Researcher: The target is surface presentation of antigens protein SpaK, from Pandoraea.

Target sequence: MNTSQDNHLVTRFREAMQGLLVDIGLSRPEVVDAFPAYELASDDGIKLTLSVDSEGVVTVQSHALALPDKCSTSILVSLLRQNRVGPSYPPIVTAIENTDEPGVVVCTQERLENLTKDHFLTLFQRLSDEARLIRQTLDSPLS

Starting antibody Fv, numbered sequentially along each chain: VH: QVQLLESGAELARPGASVKLSCKASGYTSIIYMIQWVRQRPGQGLEWIGAILPNSGLTRYSQKFKGKATLTADTSSSTASMQLSSLASEDSAVYYCARGLLIMEYWGQGTSVTVSS VL: DIQMTQSPSSLSASLGGKVTITCKANQDIRNMLAWYQHKPGKGPRLLIYYAYRLQSGISSRFSGSGSGRDYSFSISNLEPEDAATYYCLQFLNFVSTFGGGTKLEIK

Folding the sequences together gives this model.
């Protein structure tokens, strides 16, 4: 790991994110600054997390719900059908976290230099909509 | 439940200004826009503009630049649209709607009548 | 502003039939397109978003498709309450544009 390179990227990410959040009016208190990540939380339980990797790629992610103990095949098929490649860019991926307590997440990636305020607001809307759809899918009886 | 309550009907003279308001309640998102749409009699829907209340960021249809001015007051959860230099073609029903990109929730509509 | 050309401007159809309405954008709008129903005296009603996704609570008789610049909206098994004016709306880049509308009459 190149510590000097990582510190430079993290500084650029923080400066870009702080500028972006000020521009959309969310510098405080609606934003959780958990450096080197940012979290936006709503009262309805949708959380959006942004983080950057060593290549300058920003991951934008929403944790929709924990995977239920028993998950029917029809529910899993529904999640896969929502996880389609369409013409909207960047594509949104629905995945199960690779952890001890897996949850269903929706995520996308974008390069830091492409993450303008309009692009971010578009991604926020798209990810929030996908997360909401997943909650509806998981809450459906016998589905 | 998101509810949008618009101000009442307006009667105005040509050249005057009016200010329409839209109060949002029951919303749960920290990022949202209030958008404005009109329909003139016998015409289709026209998108006017949108405002992000927390920052005051606005976007306008090119047609309504200089005609419409959008503002918001987050302490009262109220968005407003001022229409200036009113003419007879501004007589219409004006809607506010809530949604960041997609207008999901709509107000009841406010009638503006411009007559001499 | 992105221009939307909606056709036809009006149409009549029989109960139980199917209609299709189209919208064409003057540039790629990347499926950032919604379809609305509007009846006199009421606010518009969202039916379809992201070109194909059915809004919660909307009948599956409504459907949308398309990509790029070309989009279609269909109503199958027409019912009397489907008489309304229908609009597409592009919402790319936060400056939205409605199509000209299609008035549907049920005969």
């Amino acid at each position: 790991m190149n510590t000097s390179q990582d510190n430079h990227l993290v500084t650029r990410f923080r400066e870009a994110m702080q500028g972006l959040l000020v521009d959309i009016g969310l510098s405080r208190p609606e934003v959780v600054d958990a450096f080197p990540a940012y979290e936006l939380a709503s009262d309805d339980g949708i959380k959006l997390t942004l983080s950057v990797d060593s290549e300058g790629v920003v991951t934008v992610q929403s944790h929709a719900l924990a995977l239920p103990d028993k998950c029917s095949t029809s529910i899993l098929v529904s999640l896969l059908r929502q996880n389609r490649v369409g013409p909207s860019y960047p594509p949104i991926v629905t995945a199960i976290e690779n952890t001890d307590e897996p949850g269903v997440v929706v995520c996308t990636q974008e390069r830091l230099e492409n993450l303008t305020k309009d692009h971010f607001l578009t991604l926020f809307q798209r990810l929030s909509d996908e997360a909401r759809l997943i909650r509806q899918t998981l809450d459906s009886p016998l589905s | 439940q998101v509810q949008l309550l618009e101000s009442g009907a307006e009667l105005a003279r040509p050249g005057a200004s009016v200010k329409l308001s839209c109060k949002a309640s029951g919303y749960t998102s920290i990022i949202y826009m209030i958008q404005w749409v009109r329909q003139r009699p016998g015409q289709g829907l026209e998108w006017i503009g949108a405002i992000l209340p927390n920052s005051g960021l606005t976007r306008y249809s090119q047609k309504f630049k200089g005609k419409a001015t959008l503002t918001a007051d987050t302490s009262s959860s109220t968005a407003s649209m001022q229409l200036s230099s009113l003419a007879s073609e501004d007589s219409a029903v004006y809607y506010c709607a809530r949604g960041l990109l997609i207008m999901e929730y709509w107000g009841q509509g406010t009638s503006v009548t411009v007559s001499s | 502003d992105i221009q939307m050309t909606q056709s036809p401007s009006s149409l009549s159809a029989s109960l139980g039939g199917k209609v299709t309405i189209t919208c064409k954008a003057n540039q790629d709008i990347r499926n950032m397109l919604a379809w609305y129903q509007h009846k006199p005296g009421k606010g518009p009603r969202l039916l379809i978003y992201y070109a194909y996704r059915l809004q919660s609570g909307i009948s599956s008789r409504f459907s949308g498709s398309g990509s790029g610049r070309d989009y279609s909206f269909s109503i199958s098994n027409l019912e009397p309450e489907d008489a309304a004016t229908y609009y597409c709306l592009q919402f790319l880049n936060f400056v939205s544009t409605f199509g000209g509308g299609t008035k549907l009459e049920i005969k």

Modeller: Nothing here is measured in a lab; the structures and the effect of every mutation are computed predictions.

Researcher: What do VH Y27W and VL N31L together do to affinity?

Modeller: They raise predicted affinity, and this mutant becomes the working design. VH position 27, in CDR-H1, has no lasting target contact as either residue. In CDR-L1, VL Asn31 rests against the target's Pro87, while leucine reaches Ser88 as well. A nonpolar side chain plausibly suits that proline-containing loop, though the pairing prevents crediting either mutation.

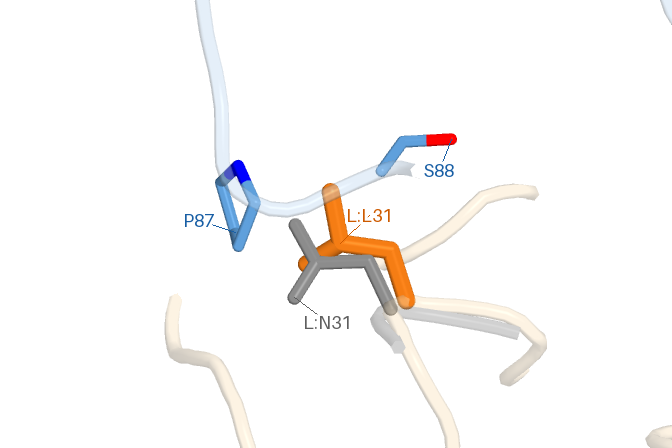
VL N31L beside the target's Pro87 and Ser88, with the old side chain gray, the new one orange and target residues blue. The close-ups each come from a single predicted structure, whose polar contacts are dashed; the text counts only contacts that most of the models share.

Researcher: Would I regret ordering VH I30L with VL L31E and Y50F?

Modeller: Probably; predicted binding gets far worse, with no reliable bound structure. In the working design, VH Ile30 touches the target's Ser42, and VL Leu31 covers Pro87 and Ser88. VL Tyr50, in CDR-L2, lies against the target's Arg126 and Asp129 and hydrogen-bonds to the latter. Phenylalanine lacks the hydroxyl, and glutamate puts charge beside a proline, so there are several suspects.

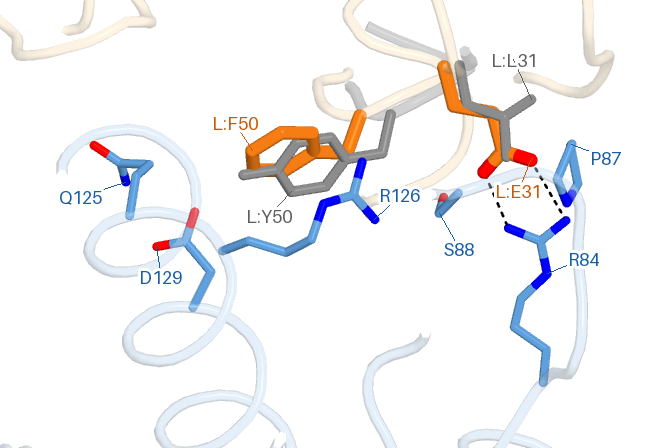
VL Y50F and L31E, with target residues including Pro87, Ser88, Arg126 and Asp129.

Researcher: Should VH S55I and L101Y with VL F94V go into affinity maturation?

Modeller: No; the predictions have them badly undermining binding, and the docking becomes uncertain. VH Ser55, in CDR-H2, normally hydrogen-bonds to the backbone of the target's Asp23 and touches Ile24. VH Leu101 meets the target's Thr122 and Gln125, and VL Phe94 meets Asp118 and Leu121. Removing a hydroxyl, enlarging one side chain and shrinking another could each contribute.

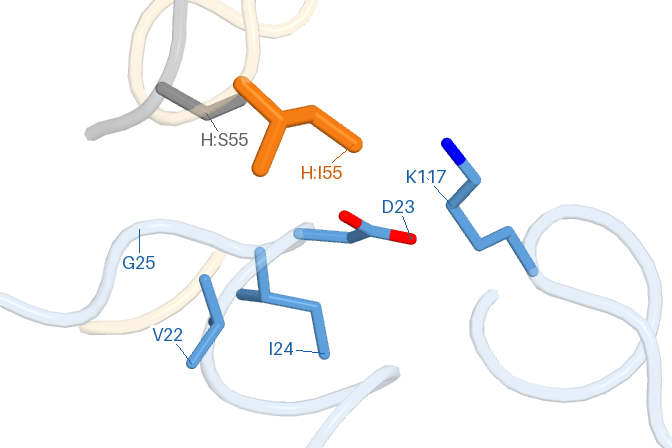
VH S55I, with the target's Val22 through Gly25 and Lys117.

Researcher: If I drop VH T28N with VL Y52P and R53S from the panel, do I miss a better binder?

Modeller: No, drop it; predicted binding declines steeply, and no dependable complex emerges. VH Thr28 only grazes the target's Asp43, as VL Tyr52 does Arg84. VL Arg53, however, forms a salt bridge with the target's Glu130 and leans on Leu133. Serine can supply neither the charge nor the reach, and proline might distort CDR-L2, but their effects aren't separated.

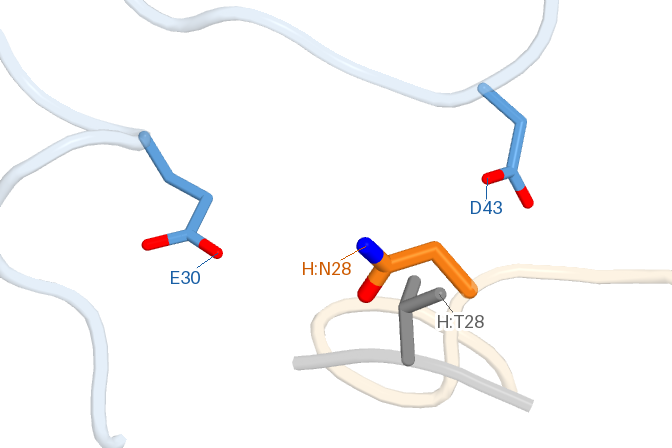
VH T28N near the target's Glu30 and Asp43, with the mutant laid onto the earlier design's pose.

Researcher: How is binding affected by VH T28K and S55V with VL Y49R?

Modeller: Very negatively in the prediction, which finds no convincing placement. VH Thr28 and the framework residue VL Tyr49 only brush the target's Asp43 and Asp129, respectively. Positive charges near those acids sound attractive, but this combination shows no benefit. Valine also removes the VH Ser55 hydroxyl, the likely partner of the target's Asp23 backbone.

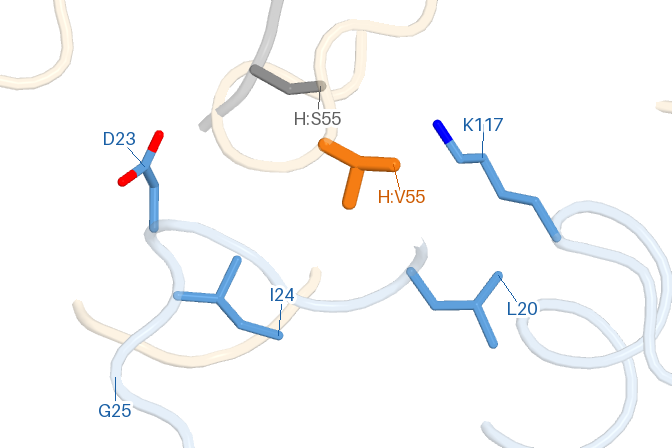
VH S55V, with target residues including Asp23, Ile24 and Gly25.

Researcher: What does VL Y50I do to binding?

Modeller: It greatly weakens predicted binding, leaving no trustworthy pose. Tyrosine lays its ring against the target's helix at Arg126 and Asp129 and hydrogen-bonds to that aspartate. Isoleucine is shorter and cannot form the bond, so I infer that hydrophobic bulk is insufficient on this charged surface.

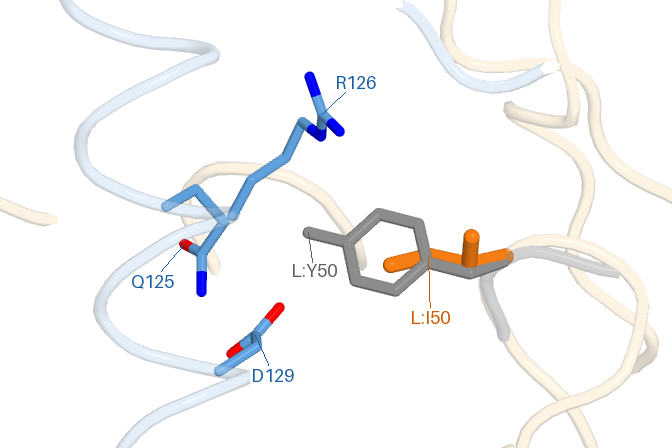
VL Y50I laid onto the earlier design's pose, with the target's Gln125, Arg126 and Asp129.

Researcher: What happens to affinity with VH L101Y alone?

Modeller: Predicted affinity falls sharply, and the binding mode is unresolved. This CDR-H3 leucine fits against Thr122 and Gln125 on the same target helix, where a long, rigid aromatic may not have room. The mutation could by itself account for the earlier triple mutant's decline, though that doesn't clear its companions.

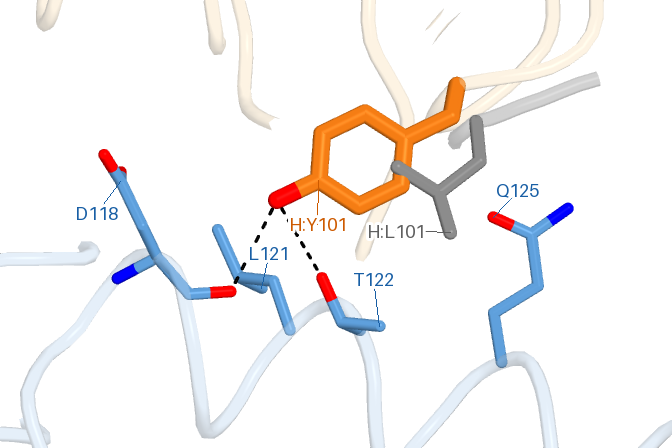
VH L101Y, with the target's Asp118, Leu121, Thr122 and Gln125.

Researcher: Is VL L31Y something I'd regret ordering?

Modeller: Not really; predicted binding is about unchanged, and the working design keeps leucine. Tyrosine retains the target's Pro87 but gives up Ser88, while VL Tyr52 replaces VL Ser67 as another neighbour of that proline. This loop appears to accept either an aliphatic or an aromatic partner.

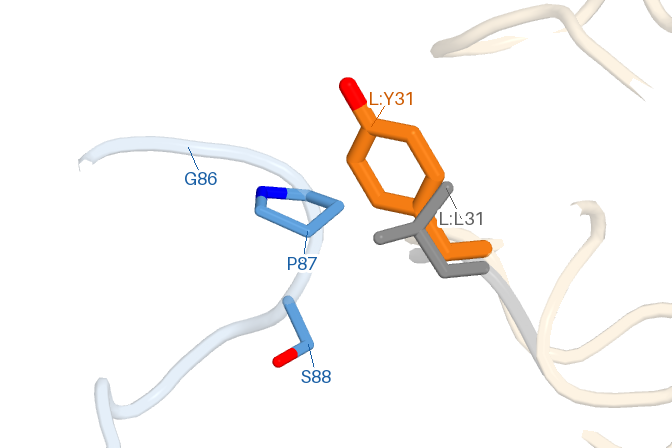
VL L31Y beside the target's Gly86, Pro87 and Ser88.

Researcher: Does VH M103D belong in the maturation round?

Modeller: No; it is predicted to damage binding severely. The CDR-H3 methionine has no persistent target contact. Aspartate gains a salt bridge with the target's Arg132 but sits near the like-charged Asp44. Meanwhile VH Ile102 picks up the target's Asp129, VH Leu100 loses Leu121, and VH Leu101 loses Thr122 and Gln125. The loop seems to be repositioned, sacrificing packing that the new salt bridge cannot repay.

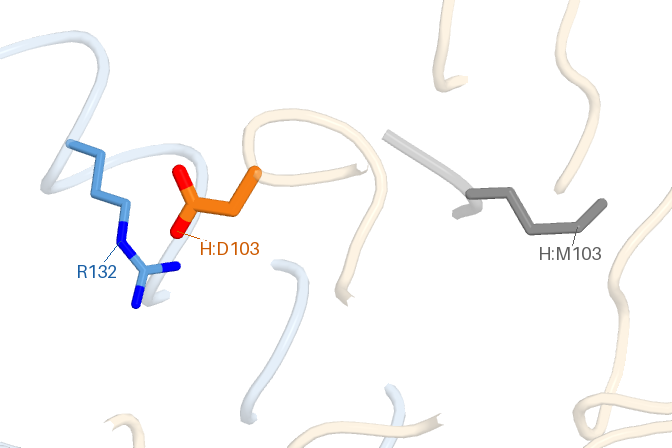
VH M103D and the target's Arg132, with the old binder laid onto the new pose.

Researcher: Would leaving out VH S55F mean missing a better binder?

Modeller: No; predicted binding declines. Phenylalanine reaches the target's Leu20 and Leu121 but gives up serine's hydrogen bond to Asp23 and its contact with Ile24. Neighbours shift too: VH Leu52 moves from the target's Ile24 to Leu121, VH Asn54 moves from Gly25 to Ile24, and VH Ile31 loses Leu26, while VH Ser29 gains a backbone hydrogen bond to Asp43. Together with the isoleucine and valine mutants, this suggests a small polar residue seats CDR-H2 best.

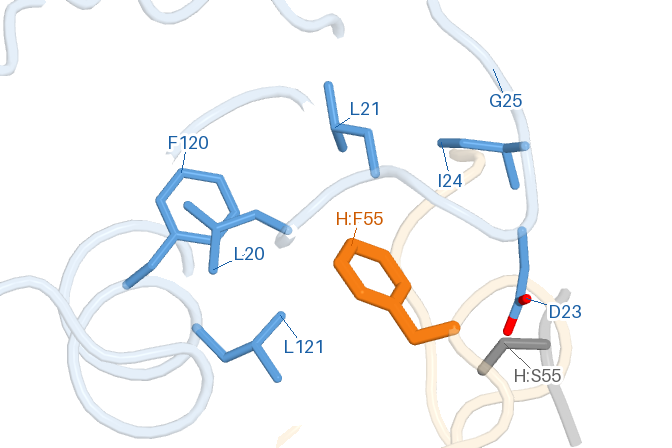
VH S55F, with target residues including Leu20, Asp23, Ile24 and Leu121.

Researcher: How does binding respond to VH S29H?

Modeller: It hardly responds in the prediction, so serine stays. That CDR-H1 serine has no consistent contact, and histidine merely skims the target's Asp44. The position probably lies too near the edge of the interface for the swap to matter.

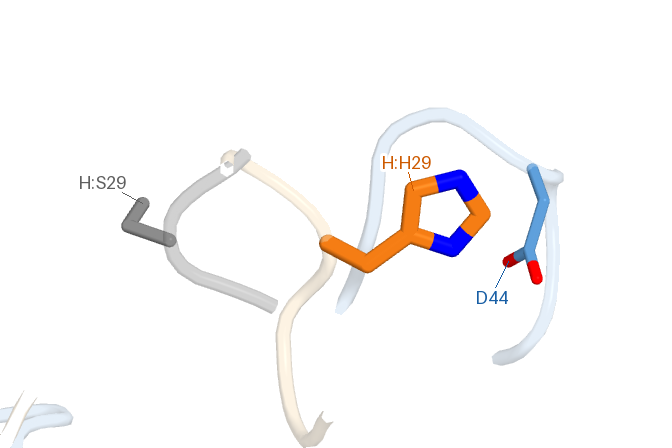
VH S29H and the target's Asp44, with the old binder laid onto the new pose.

Researcher: What does VH I31R do to binding?

Modeller: It weakens predicted binding drastically, with no credible complex remaining. This CDR-H1 isoleucine nestles against the target's Leu26, Leu121 and Phe124, a hydrophobic patch where a loop meets a helix. Arginine would bring a long, charged side chain into those nonpolar surroundings, a likely reason for the loss.

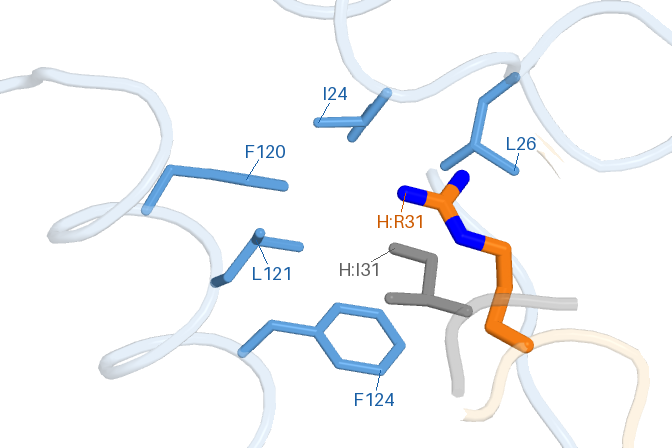
VH I31R laid onto the earlier design's pose, with target residues including Leu26, Leu121 and Phe124.

Researcher: What about affinity with VL Y50F on its own?

Modeller: It is predicted to drop a long way, and the pose becomes unreliable. Phenylalanine keeps the ring that lies against the target's Arg126 and lacks only the hydroxyl, which points to the hydrogen bond with Asp129 as crucial. This loss could also suffice to explain the earlier triple mutant containing it.

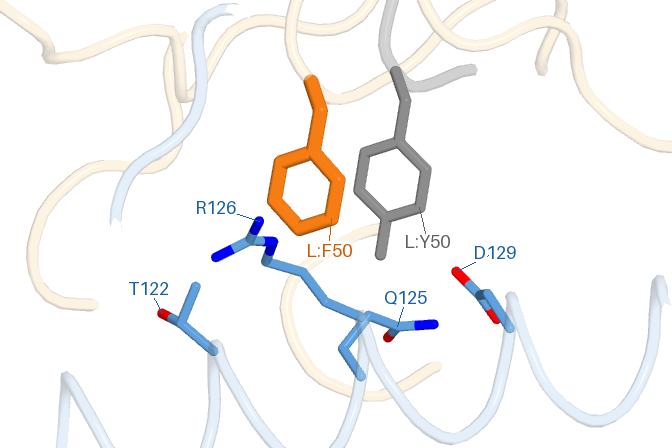
VL Y50F, with the target's Thr122, Gln125, Arg126 and Asp129.

Researcher: Would I regret ordering VH L57A with VL Y50R?

Modeller: Probably; modelled binding is far worse, without a settled pose. Alanine trims away most of the CDR-H2 leucine that touches the target's Lys117. Arginine might in principle pair with the target's Asp129, but it removes VL Tyr50's ring and hydroxyl and brings positive charge near Arg126. That fits the other tyrosine replacements, although alanine's share is unknown.

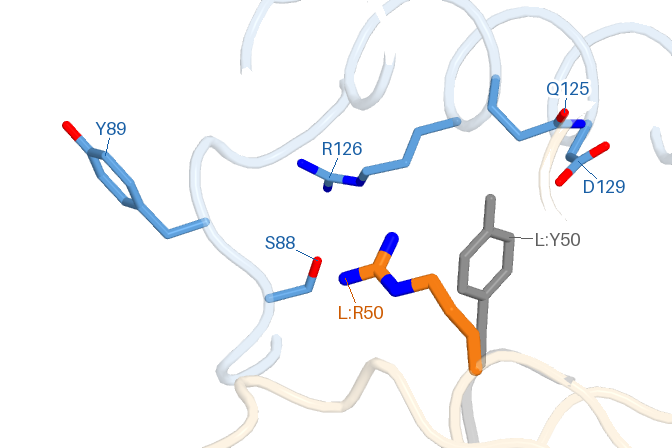
VL Y50R laid onto the earlier design's pose, with target residues including Gln125, Arg126 and Asp129.

Researcher: Should VH I30P go into the maturation round?

Modeller: It's optional; predicted binding seems unaffected, and isoleucine stays. Proline trades the target's Ser42 for Leu26, and VH Thr28 gains a hydrogen bond to Asp43. VH Glu104 also escapes the like charge of the target's Asp129. Against that, VH Ile31 loses Leu121 and VL Leu31 loses Ser88, so the changes may simply cancel.

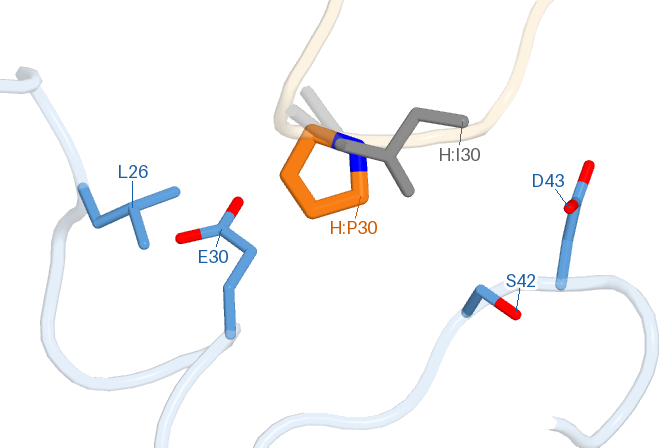
VH I30P, with the target's Leu26, Glu30, Ser42 and Asp43.

Researcher: If I drop VL V95P, do I miss a better binder?

Modeller: Yes, keep it; it is predicted to bind better and joins the working design. Neither residue at this CDR-L3 position has a sustained target contact. Yet VH Leu100 gains the target's Phe124, VH Leu101 gains Leu121, and VH Ile102 forms a backbone hydrogen bond to Gln125. VH Ile31 and VL Phe94 lose Leu121, and VH Leu57 loses Lys117. Proline may stiffen CDR-L3 and help neighbouring CDR-H3 settle against the helix.

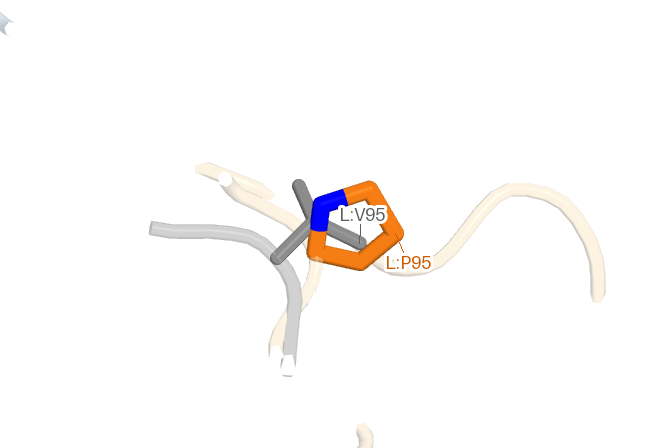
VL V95P, with no target residue close enough to be drawn.

Researcher: How is binding affected by VH W27Y with VL R30F and L92H?

Modeller: Positively, by prediction, and all three carry forward. VH position 27 returns to tyrosine, still without a stable contact. VL Phe30 meets the target's Tyr89 as arginine did, perhaps making a better aromatic partner, while VL His92 loses leucine's faint touch on Thr122. VH Ile30 gains the target's Glu30, Ser42 and Phe124, although VH Leu100 loses Phe124 and VH Leu101 packs less on Gln125. No single mutation can take the credit.

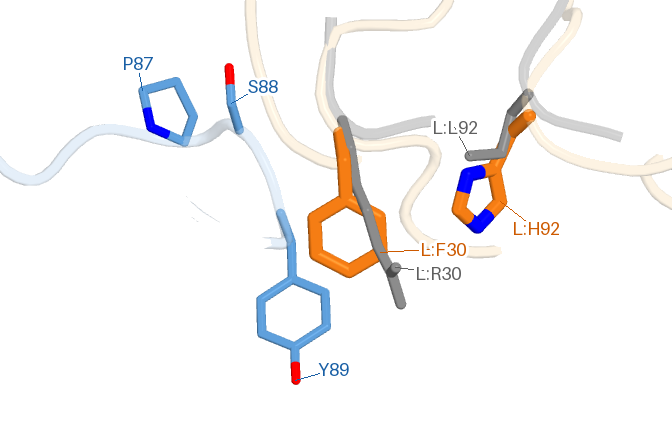
VL R30F and L92H, with the target's Pro87, Ser88 and Tyr89.

Researcher: Which design comes out best overall?

Modeller: That one, with a confidently modelled interface and far better predicted binding than the start. It carries VL R30F, N31L, L92H and V95P, with VH back to its original sequence.

Final design: VH: QVQLLESGAELARPGASVKLSCKASGYTSIIYMIQWVRQRPGQGLEWIGAILPNSGLTRYSQKFKGKATLTADTSSSTASMQLSSLASEDSAVYYCARGLLIMEYWGQGTSVTVSS VL: DIQMTQSPSSLSASLGGKVTITCKANQDIFLMLAWYQHKPGKGPRLLIYYAYRLQSGISSRFSGSGSGRDYSFSISNLEPEDAATYYCLQFHNFPSTFGGGTKLEIK

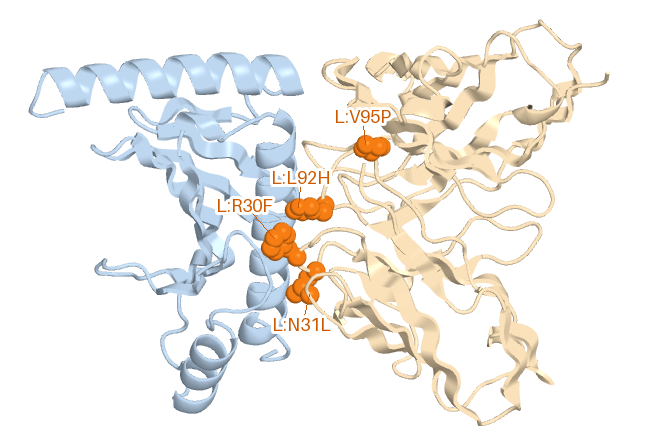
The whole final complex, with the target pale blue, the binder pale orange and side chains that differ from the start as orange spheres.

Researcher: So what does this target want from a binder?

Modeller: The predictions favor aliphatic side chains on the hydrophobic patch and adjoining helix: VH Ile31 against the target's Leu26 and Phe124, and VH Leu100 and Leu101 along Leu121, Thr122 and Gln125. They also favor precise polar partners, above all VL Tyr50 for the target's Asp129, and VH Ser55 for the Asp23 backbone. Salt bridges from VL Arg53 to the target's Glu130 and VH Arg59 to Asp118 persist, though neither is tested alone.

There is more latitude at VH positions 29 and 30, and at VL 31, where leucine or tyrosine suits the target's Pro87. Proline at VL 95 appears to help indirectly. The predictions argue against removing the VL Tyr50 hydroxyl, putting hydrophobic bulk at VH 55, enlarging VH Leu101 to tyrosine, or introducing charge at VH 31 or 103, even when that creates a salt bridge.